# Mutations in a nanobody designed against a Microvirga subterranea inositol monophosphatase family protein

The nanobody (VHH) covered a patch of helices and adjoining loops on an inositol monophosphatase family protein from Microvirga subterranea. This surface presented several glutamates, exposed glycine backbone, a tryptophan and a proline, along with an arginine and a lysine.

Target sequence: MHHELYMAQRGKGAFLNGLPIRTSGLADIRSATVEAGWSTRLAHHPYVSLVENLKVAGANVRRAGSGTLGLAYVADGRIDAYCELHINSWDALAGLLIIEEAGGWTNNFLAKDGLRKGNPILACTPELAETLVAATGIAKEP

Starting nanobody: DVQLQASGGGSVQAGGSLRLSCVASQNISSFDLMGWYRQVPGSQRERVALIRSVTKNYAGSVEGRFTISRDNAKNSIYLQMNNLKPEDSAVYYCRAISSGSYWGQGTQVTVSS

Predicted complex (target, then binder):
């Protein structure tokens, strides 16, 4: 059994089992591991287009099993990005703080009533943000 | 267009200190992140330090020795580099990240043993 405790406090950084973590710093999309989450609330065609666009950009795309874990893995540098076309706030909020404190980049998930309705999410090492906004269509502001 | 002007590089003995400055042409509170990167010849630029509003992140090799800071009134970020080592020798670049990414011109840091 594997136990991983992620913690973050605003202004104090992010930690995994008490050790400081940070996003990967990887800058070349062609070397990047990007997890793409499938939202069961959306039709399958947008997900297929998302994956296709990421592959055209050169990313190594992996299907995520969990949005919560995918965001945590961005924060500890295990993967370089996580994206999903719709995620609910209860799956995203802790990950957003952890990524922010680990020196990551995220879209403005809480805009346009994201707390109640959810939103798209793009979370990544900052070095990939511009490229991934272009590839995913998930801009800083929804 | 955003312009970033880095300065403060120079030569110093191991164990010494330098302070780098980066002045932006625009209000720096509009960026998601700013930071410092460094590059030795033949290598890619590597992250040294990042700053969001109050949150700071450092490369492991510089943590405890380098401090990033920002002054919104001067549209500037700084890198205080203490206990410098020869492996810190590089060209240092400042960077601003928002919807796009902007780089300053480099400033050379040379640390002699």
């Amino acid at each position: 059994m594997h136990h991983e405790l992620y913690m973050a406090q605003r202004g104090k950084g992010a930690f995994l089992n008490g050790l400081p973590i940070r996003t990967s710093g990887l800058a070349d999309i062609r070397s990047a591991t990007v997890e793409a989450g499938w939202s069961t609330r959306l039709a399958h065609h947008p997900y297929v287009s998302l994956v296709e666009n990421l592959k055209v950009a050169g990313a190594n795309v992996r299907r995520a099993g969990s949005g919560t874990l995918g965001l945590a893995y961005v924060a500890d540098g295990r993967i370089d990005a996580y994206c999903e076309l719709h995620i609910n706030s209860w799956d995203a909020l802790a990950g957003l703080l952890i990524i922010e404190e680990a020196g990551g980049w995220t879209n403005n998930f809480l805009a346009k009533d994201g707390l109640r309705k959810g939103n798209p999410i793009l979370a990544c090492t900052p070095e990939l943000a511009e490229t991934l906004v272009a590839a995913t269509g998930i801009a800083k502001e929804p | 267009d955003v312009q970033l002007q880095a300065s403060g590089g120079g030569s110093v003995q191991a164990g010494g200190s330098l302070r780098l400055s980066c002045v932006a042409s625009q209000n720096i509170s509009s960026f998601d992140l700013m930071g410092w990167y460094r590059q030795v010849p033949g290598s890619q630029r590597e992250r040294v330090a990042l700053i969001r509003s109050v949150t700071k992140n450092y490369a492991g090799s510089v943590e405890g020795r380098f401090t990033i800071s920002r002054d919104n009134a001067k549209n500037s970020i700084y890198l205080q580099m203490n206990n410098l080592k020869p492996e810190d020798s590089a060209v240092y670049y400042c960077r601003a990240i928002s919807s796009g990414s902007y780089w300053g011109q480099g400033t050379q840091v040379t640390v002699s043993s």

All structures were computed, and effects on binding were judged by a model's scoring of the interface rather than measured. Residues were numbered sequentially along each chain, not by an antibody scheme, and belong to the binder unless assigned to the target.

In the starting design, CDR1 lay against target W105, P126 and K140, CDR2 followed target E100 to G104, and CDR3 reached target P126 and E130. From the framework, Y37 and R47 engaged target E127, and E63 paired with target R22. Each design was made from, and compared with, the best one so far, called the reference.

(1) The first design carried L50->S + R52->Y in CDR2. L50 had rested on target G103, while R52 had lain against target E100 and hydrogen-bonded to the backbone of target G104. Computed binding went down sharply, and the starting design remained the reference. The model could not place the variant reliably, so its contacts were unknown. Lost cover over the glycine or a lost arginine hydrogen bond could have been responsible.

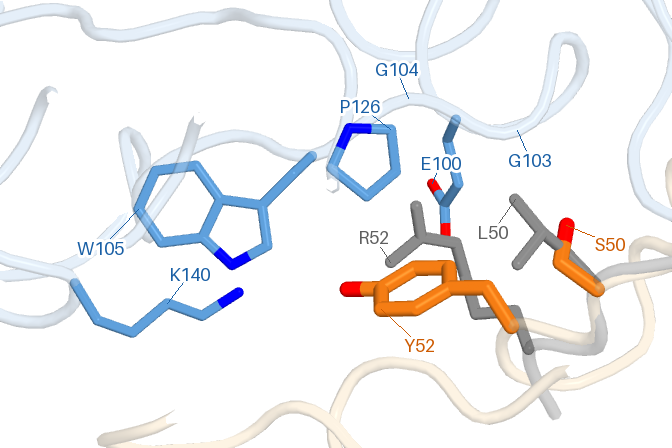
L50->S + R52->Y laid onto the reference pose near target E100, G103 and G104, with old side chains gray, new ones orange and target residues blue. These views use one predicted model apiece and draw its polar contacts as dashes; only those that persist from model to model count as bonds in the text.

(2) S99->Y + S101->N altered CDR3, where S99 had grazed target E130 and the backbone of S101 had hydrogen-bonded to it. This design was far inferior by the score and was dropped. No dependable arrangement of the complex emerged. Larger side chains may have crowded the loop, although neither mutation was tested alone.

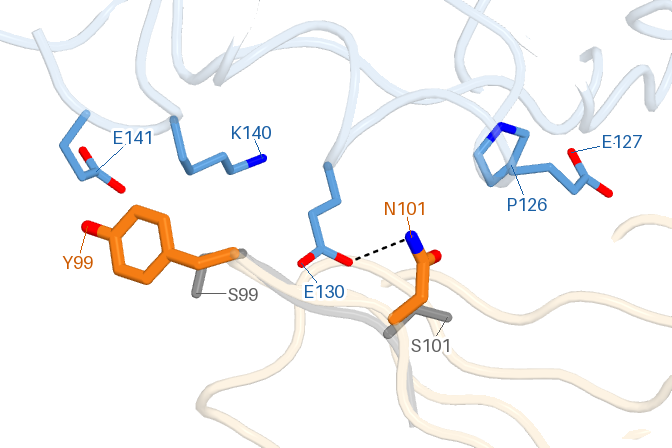
S99->Y + S101->N with target E127, E130 and K140.

(3) T55->I + S101->Y replaced a CDR2 threonine that had packed against and hydrogen-bonded to target E101, together with the serine beside target E130. Computed binding fell steeply, leaving the reference unchanged. The binder's position became uncertain. Isoleucine has no hydroxyl to offer a glutamate, which was one plausible cost, and the bulk of tyrosine was another.

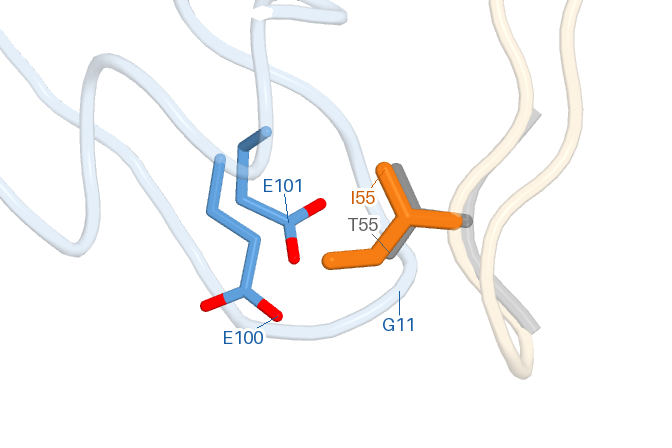
T55->I laid onto the reference pose, with target G11, E100 and E101.

(4) In R52->H + S101->K, the original residues had contacted target E100 and G104, and target E130, respectively. The score put this design far below the reference, and it was not kept. Its docking was unresolved. A lysine near a glutamate might seem attractive, but any benefit was apparently outweighed, perhaps because histidine lacked the reach and steady charge of arginine.

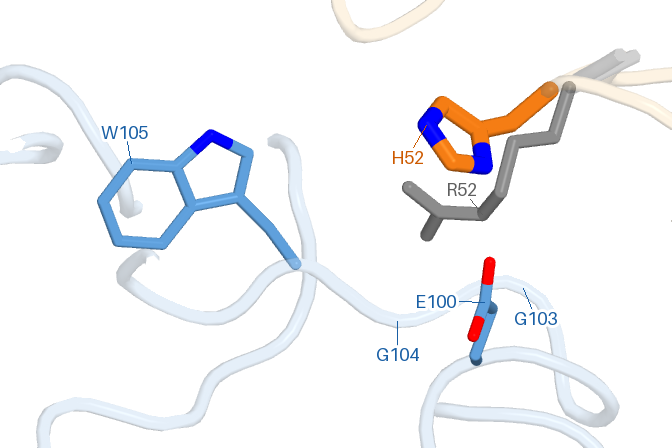
R52->H laid onto the reference pose, with target E100, G104 and W105.

(5) D32->N + I97->F involved CDR1 and CDR3. D32 had formed a salt bridge with target K140 and a hydrogen bond with target W105, and I97 had leaned on target P126. Computed binding went down by a large margin, and both mutations were discarded. Without a trustworthy pose the cause was open: asparagine removed the charge needed for the salt bridge, and phenylalanine may have fitted poorly against the proline.

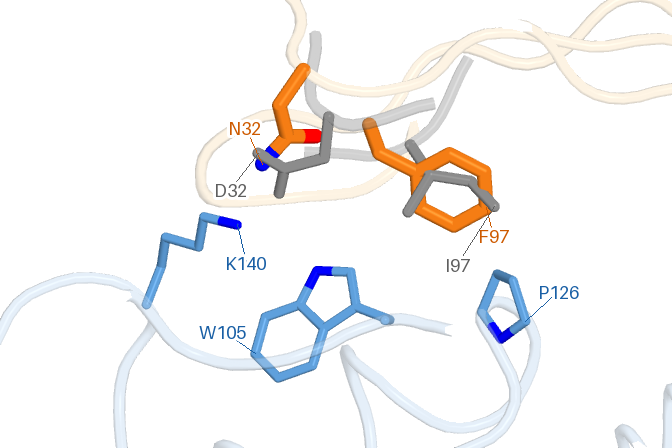
D32->N + I97->F with target W105, P126 and K140.

(6) L33->P + S98->G changed a CDR1 leucine that had packed against target P126 and a CDR3 serine that had only brushed target W105. The result was greatly inferior by the score, so the reference stood. The model did not settle on a complex. Proline restricts a backbone and glycine loosens it, so either loop might have changed shape.

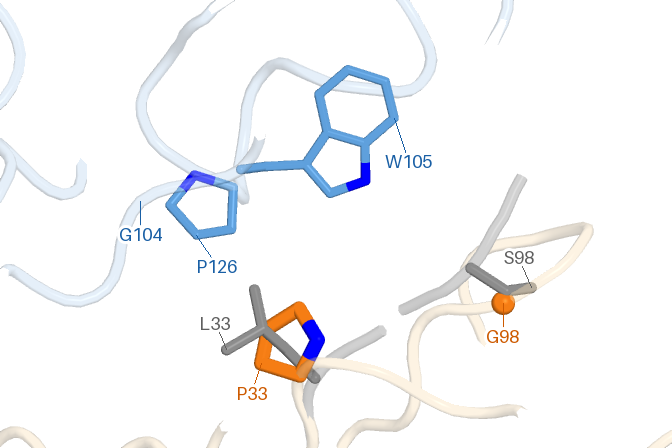
L33->P + S98->G laid onto the reference pose, with target G104, W105 and P126.

(7) L33->V + R52->K made conservative exchanges at the contact with target P126 and at those with target E100 and G104. Computed binding dropped heavily, and the design was set aside. No reliable placement was found. Valine is shorter than leucine and lysine lacks the flat guanidinium group, which suggested that reach or shape mattered at one or both sites.

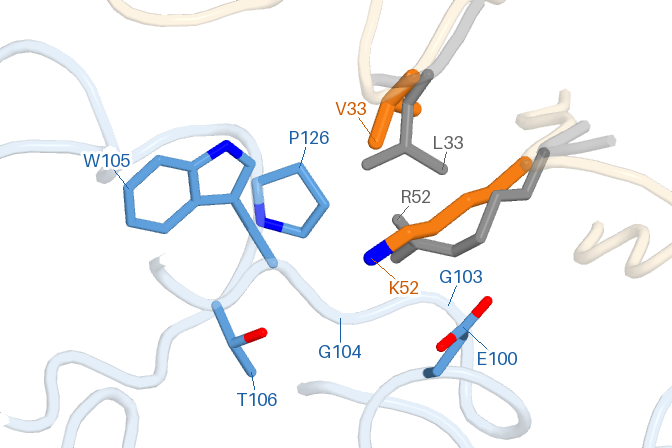
L33->V + R52->K with target E100, G104, W105 and P126.

(8) S98->G + G100->I changed CDR3 residues that had made only marginal contact with target W105 and E130, respectively. Computed binding went up, and this design became the reference. The backbone of G98 hydrogen-bonded to target W105, and I100 packed against target E130. R95 and S99 gained hydrogen bonds to the backbone of target P126 and K140, respectively, although R47 lost its bond to the backbone of target T23 and D32 came near the like charge of target E100. Glycine may have let the loop settle closer while isoleucine added surface, but their shares could not be separated. The presence of G98 here pointed to proline as the likelier problem in design 6.

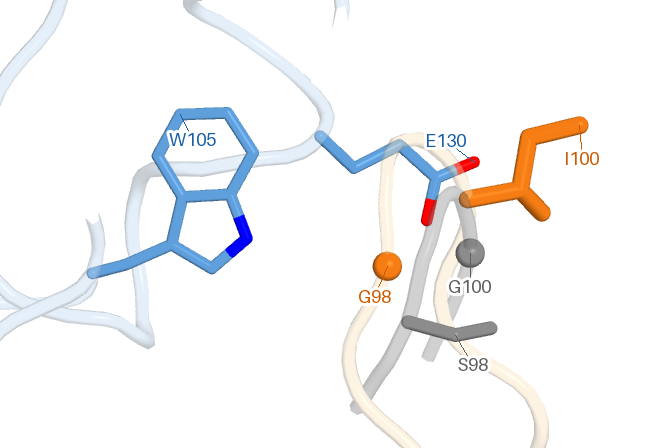
S98->G + G100->I with target W105 and E130.

(9) L33->M + S99->D replaced the leucine on target P126 and the serine now bonded to the backbone of target K140. The design was superior by the score, and both mutations passed into the new reference. M33 spanned target W105 and P126, while D99 kept the backbone bond and packed against target V133, A139 and K140. D32 gained contacts with target W105 and K140 and no longer sat near target E100, whereas T55 and R95 lost bonds to the backbone of target G11 and P126. The long, flexible methionine probably suited this nonpolar patch, and aspartate may have benefited from the nearby lysine, though no salt bridge was seen for it.

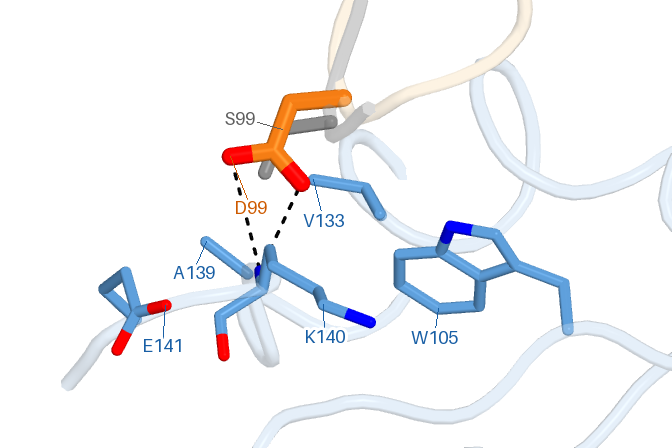
S99->D with target V133, A139 and K140.

(10) N57->H + I100->G paired a CDR2 mutation with a reversion. N57 had hydrogen-bonded to the backbone of target E101 and G103, and I100 by now only skimmed target E130. Computed binding went down substantially, and design 9 remained the reference. H57 lay against target E101, A102 and G103 without those bonds, while G100 still hardly met target E130. T55 also lost its hold on target E101, and M33 its contact with target W105. The missing backbone bonds were a likely cause, but an effect of the reversion could not be excluded.

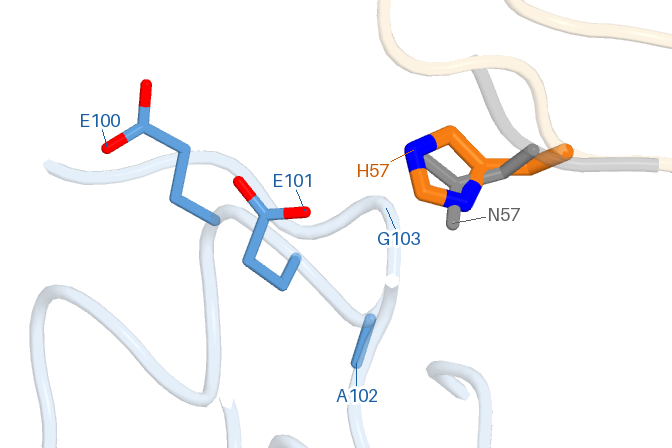
N57->H with target E101, A102 and G103.

(11) I97->A + D99->S shortened two CDR3 side chains, which had touched target P126 and target V133, A139 and K140, respectively. By the score the design was much inferior, and it was not carried forward. Its binding mode could not be established. Since design 8 had accommodated S99, lost packing on the proline seemed the stronger explanation.

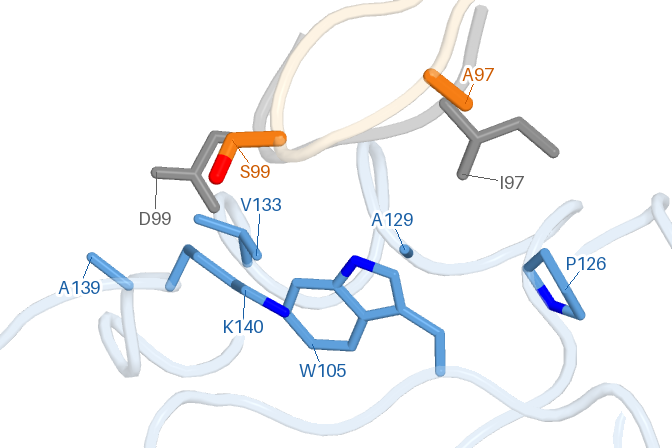
I97->A + D99->S with target P126, V133, A139 and K140.

(12) Y58->D + R95->Y altered a CDR2 residue whose backbone had hydrogen-bonded to target R22 and a CDR3 residue in faint contact with target E127. A large fall in computed binding left the reference in place. The nanobody adopted a different pose, in which D58 had no stable partner and Y95 rested on target L19. The old contacts did not readily explain this shift.

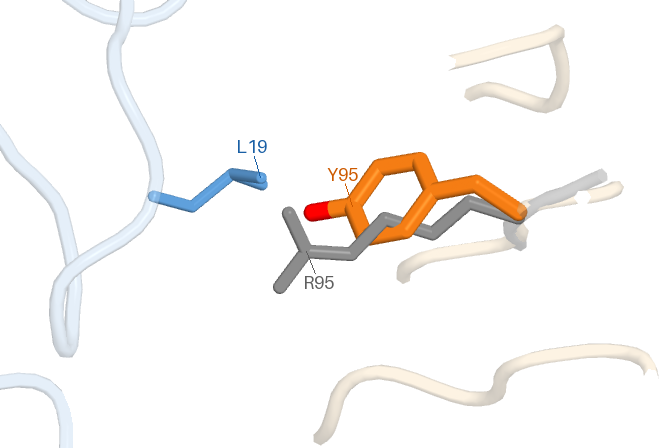
R95->Y with target L19, showing the reference binder laid onto the variant's pose.

(13) D32->E + R52->D lengthened the acid that had engaged target W105 and K140 and reversed the charge of the arginine on target E100 and G104. That arginine had also been close to the like charge of target K140. The design proved far inferior by the score and was rejected. No credible pose was obtained. Aspartate may have been repelled by target E100, and glutamate may have been too long for the contacts at position 32.

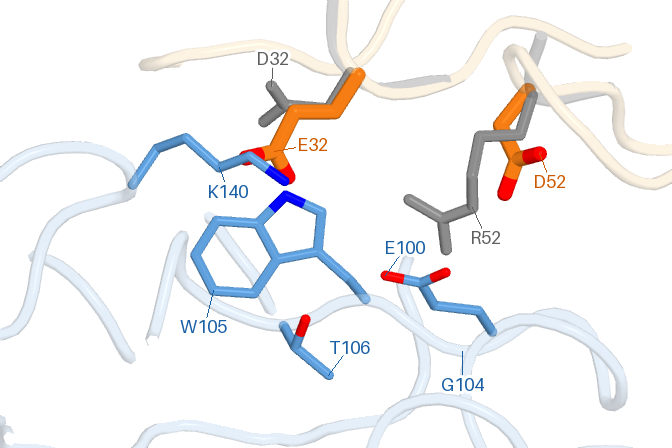
D32->E + R52->D laid onto the reference pose, with target E100, W105 and K140.

(14) N57->K + S101->T revisited the residues hydrogen-bonded to the backbone of target E101 and G103 and to target E130. Computed binding went down markedly, and neither mutation was retained. K57 touched target A102 and G103, and T101 touched target E130, but the hydrogen bonds were gone at both sites. Packing alone apparently did not replace them.

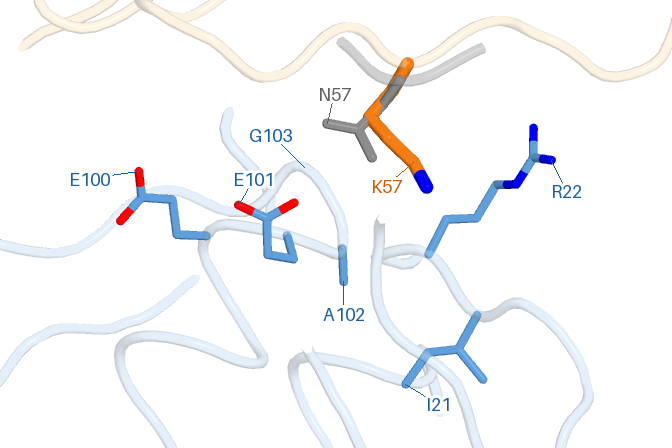
N57->K with target E101, A102 and G103.

(15) L50->D + N57->A changed two CDR2 residues that had covered target G103, with N57 also bonding to the target backbone. This design was inferior by a wide margin, and the reference was kept. The model gave no firm placement. Alanine could not make the side-chain hydrogen bonds, and a carboxylate was probably unwelcome against this acidic stretch.

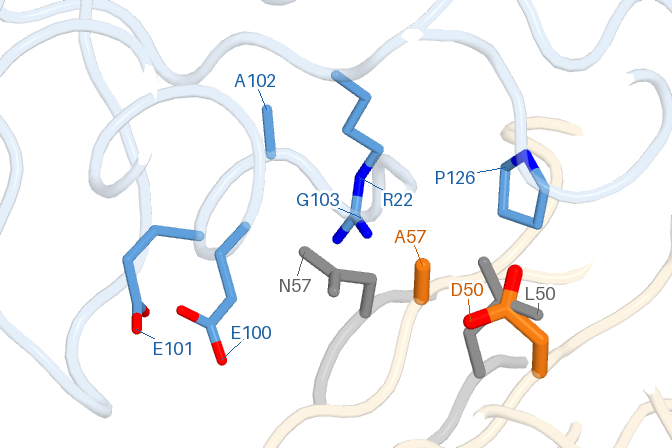
L50->D + N57->A with target E100, E101 and G103.

The best design overall was design 9, which carried L33->M + S98->G + S99->D + G100->I. It was far superior to the start by the score, and its interface was predicted with confidence.

Final nanobody: DVQLQASGGGSVQAGGSLRLSCVASQNISSFDMMGWYRQVPGSQRERVALIRSVTKNYAGSVEGRFTISRDNAKNSIYLQMNNLKPEDSAVYYCRAIGDISYWGQGTQVTVSS

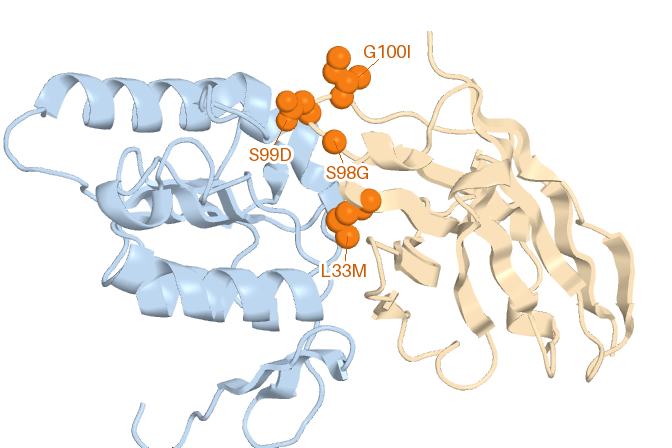
The final complex, with the target pale blue, the binder pale orange and side chains that differ from the start as orange spheres.

The predictions favored a binder that hydrogen-bonded to the target's exposed backbone and covered its nonpolar patch, although paired mutations left each positional preference an inference. Along target E100 to G104, they favored nonpolar L50, arginine at 52, a hydroxyl at 55 and the amide of N57. Around target W105, P126 and K140, they favored short acids at 32 and 99, a long flexible nonpolar chain at 33, isoleucine at 97 and glycine at 98. Beside target E130, the preferred pair was I100 and a small serine at 101. Y58 retained its backbone bond to target R22, and the framework contacts of Y37, R47 and E63 were present but never varied. The predictions argued against replacing R52 or N57, enlarging S101, trimming the nonpolar side chains at 33, 50 and 97, or bringing acids into CDR2 near the target's glutamates.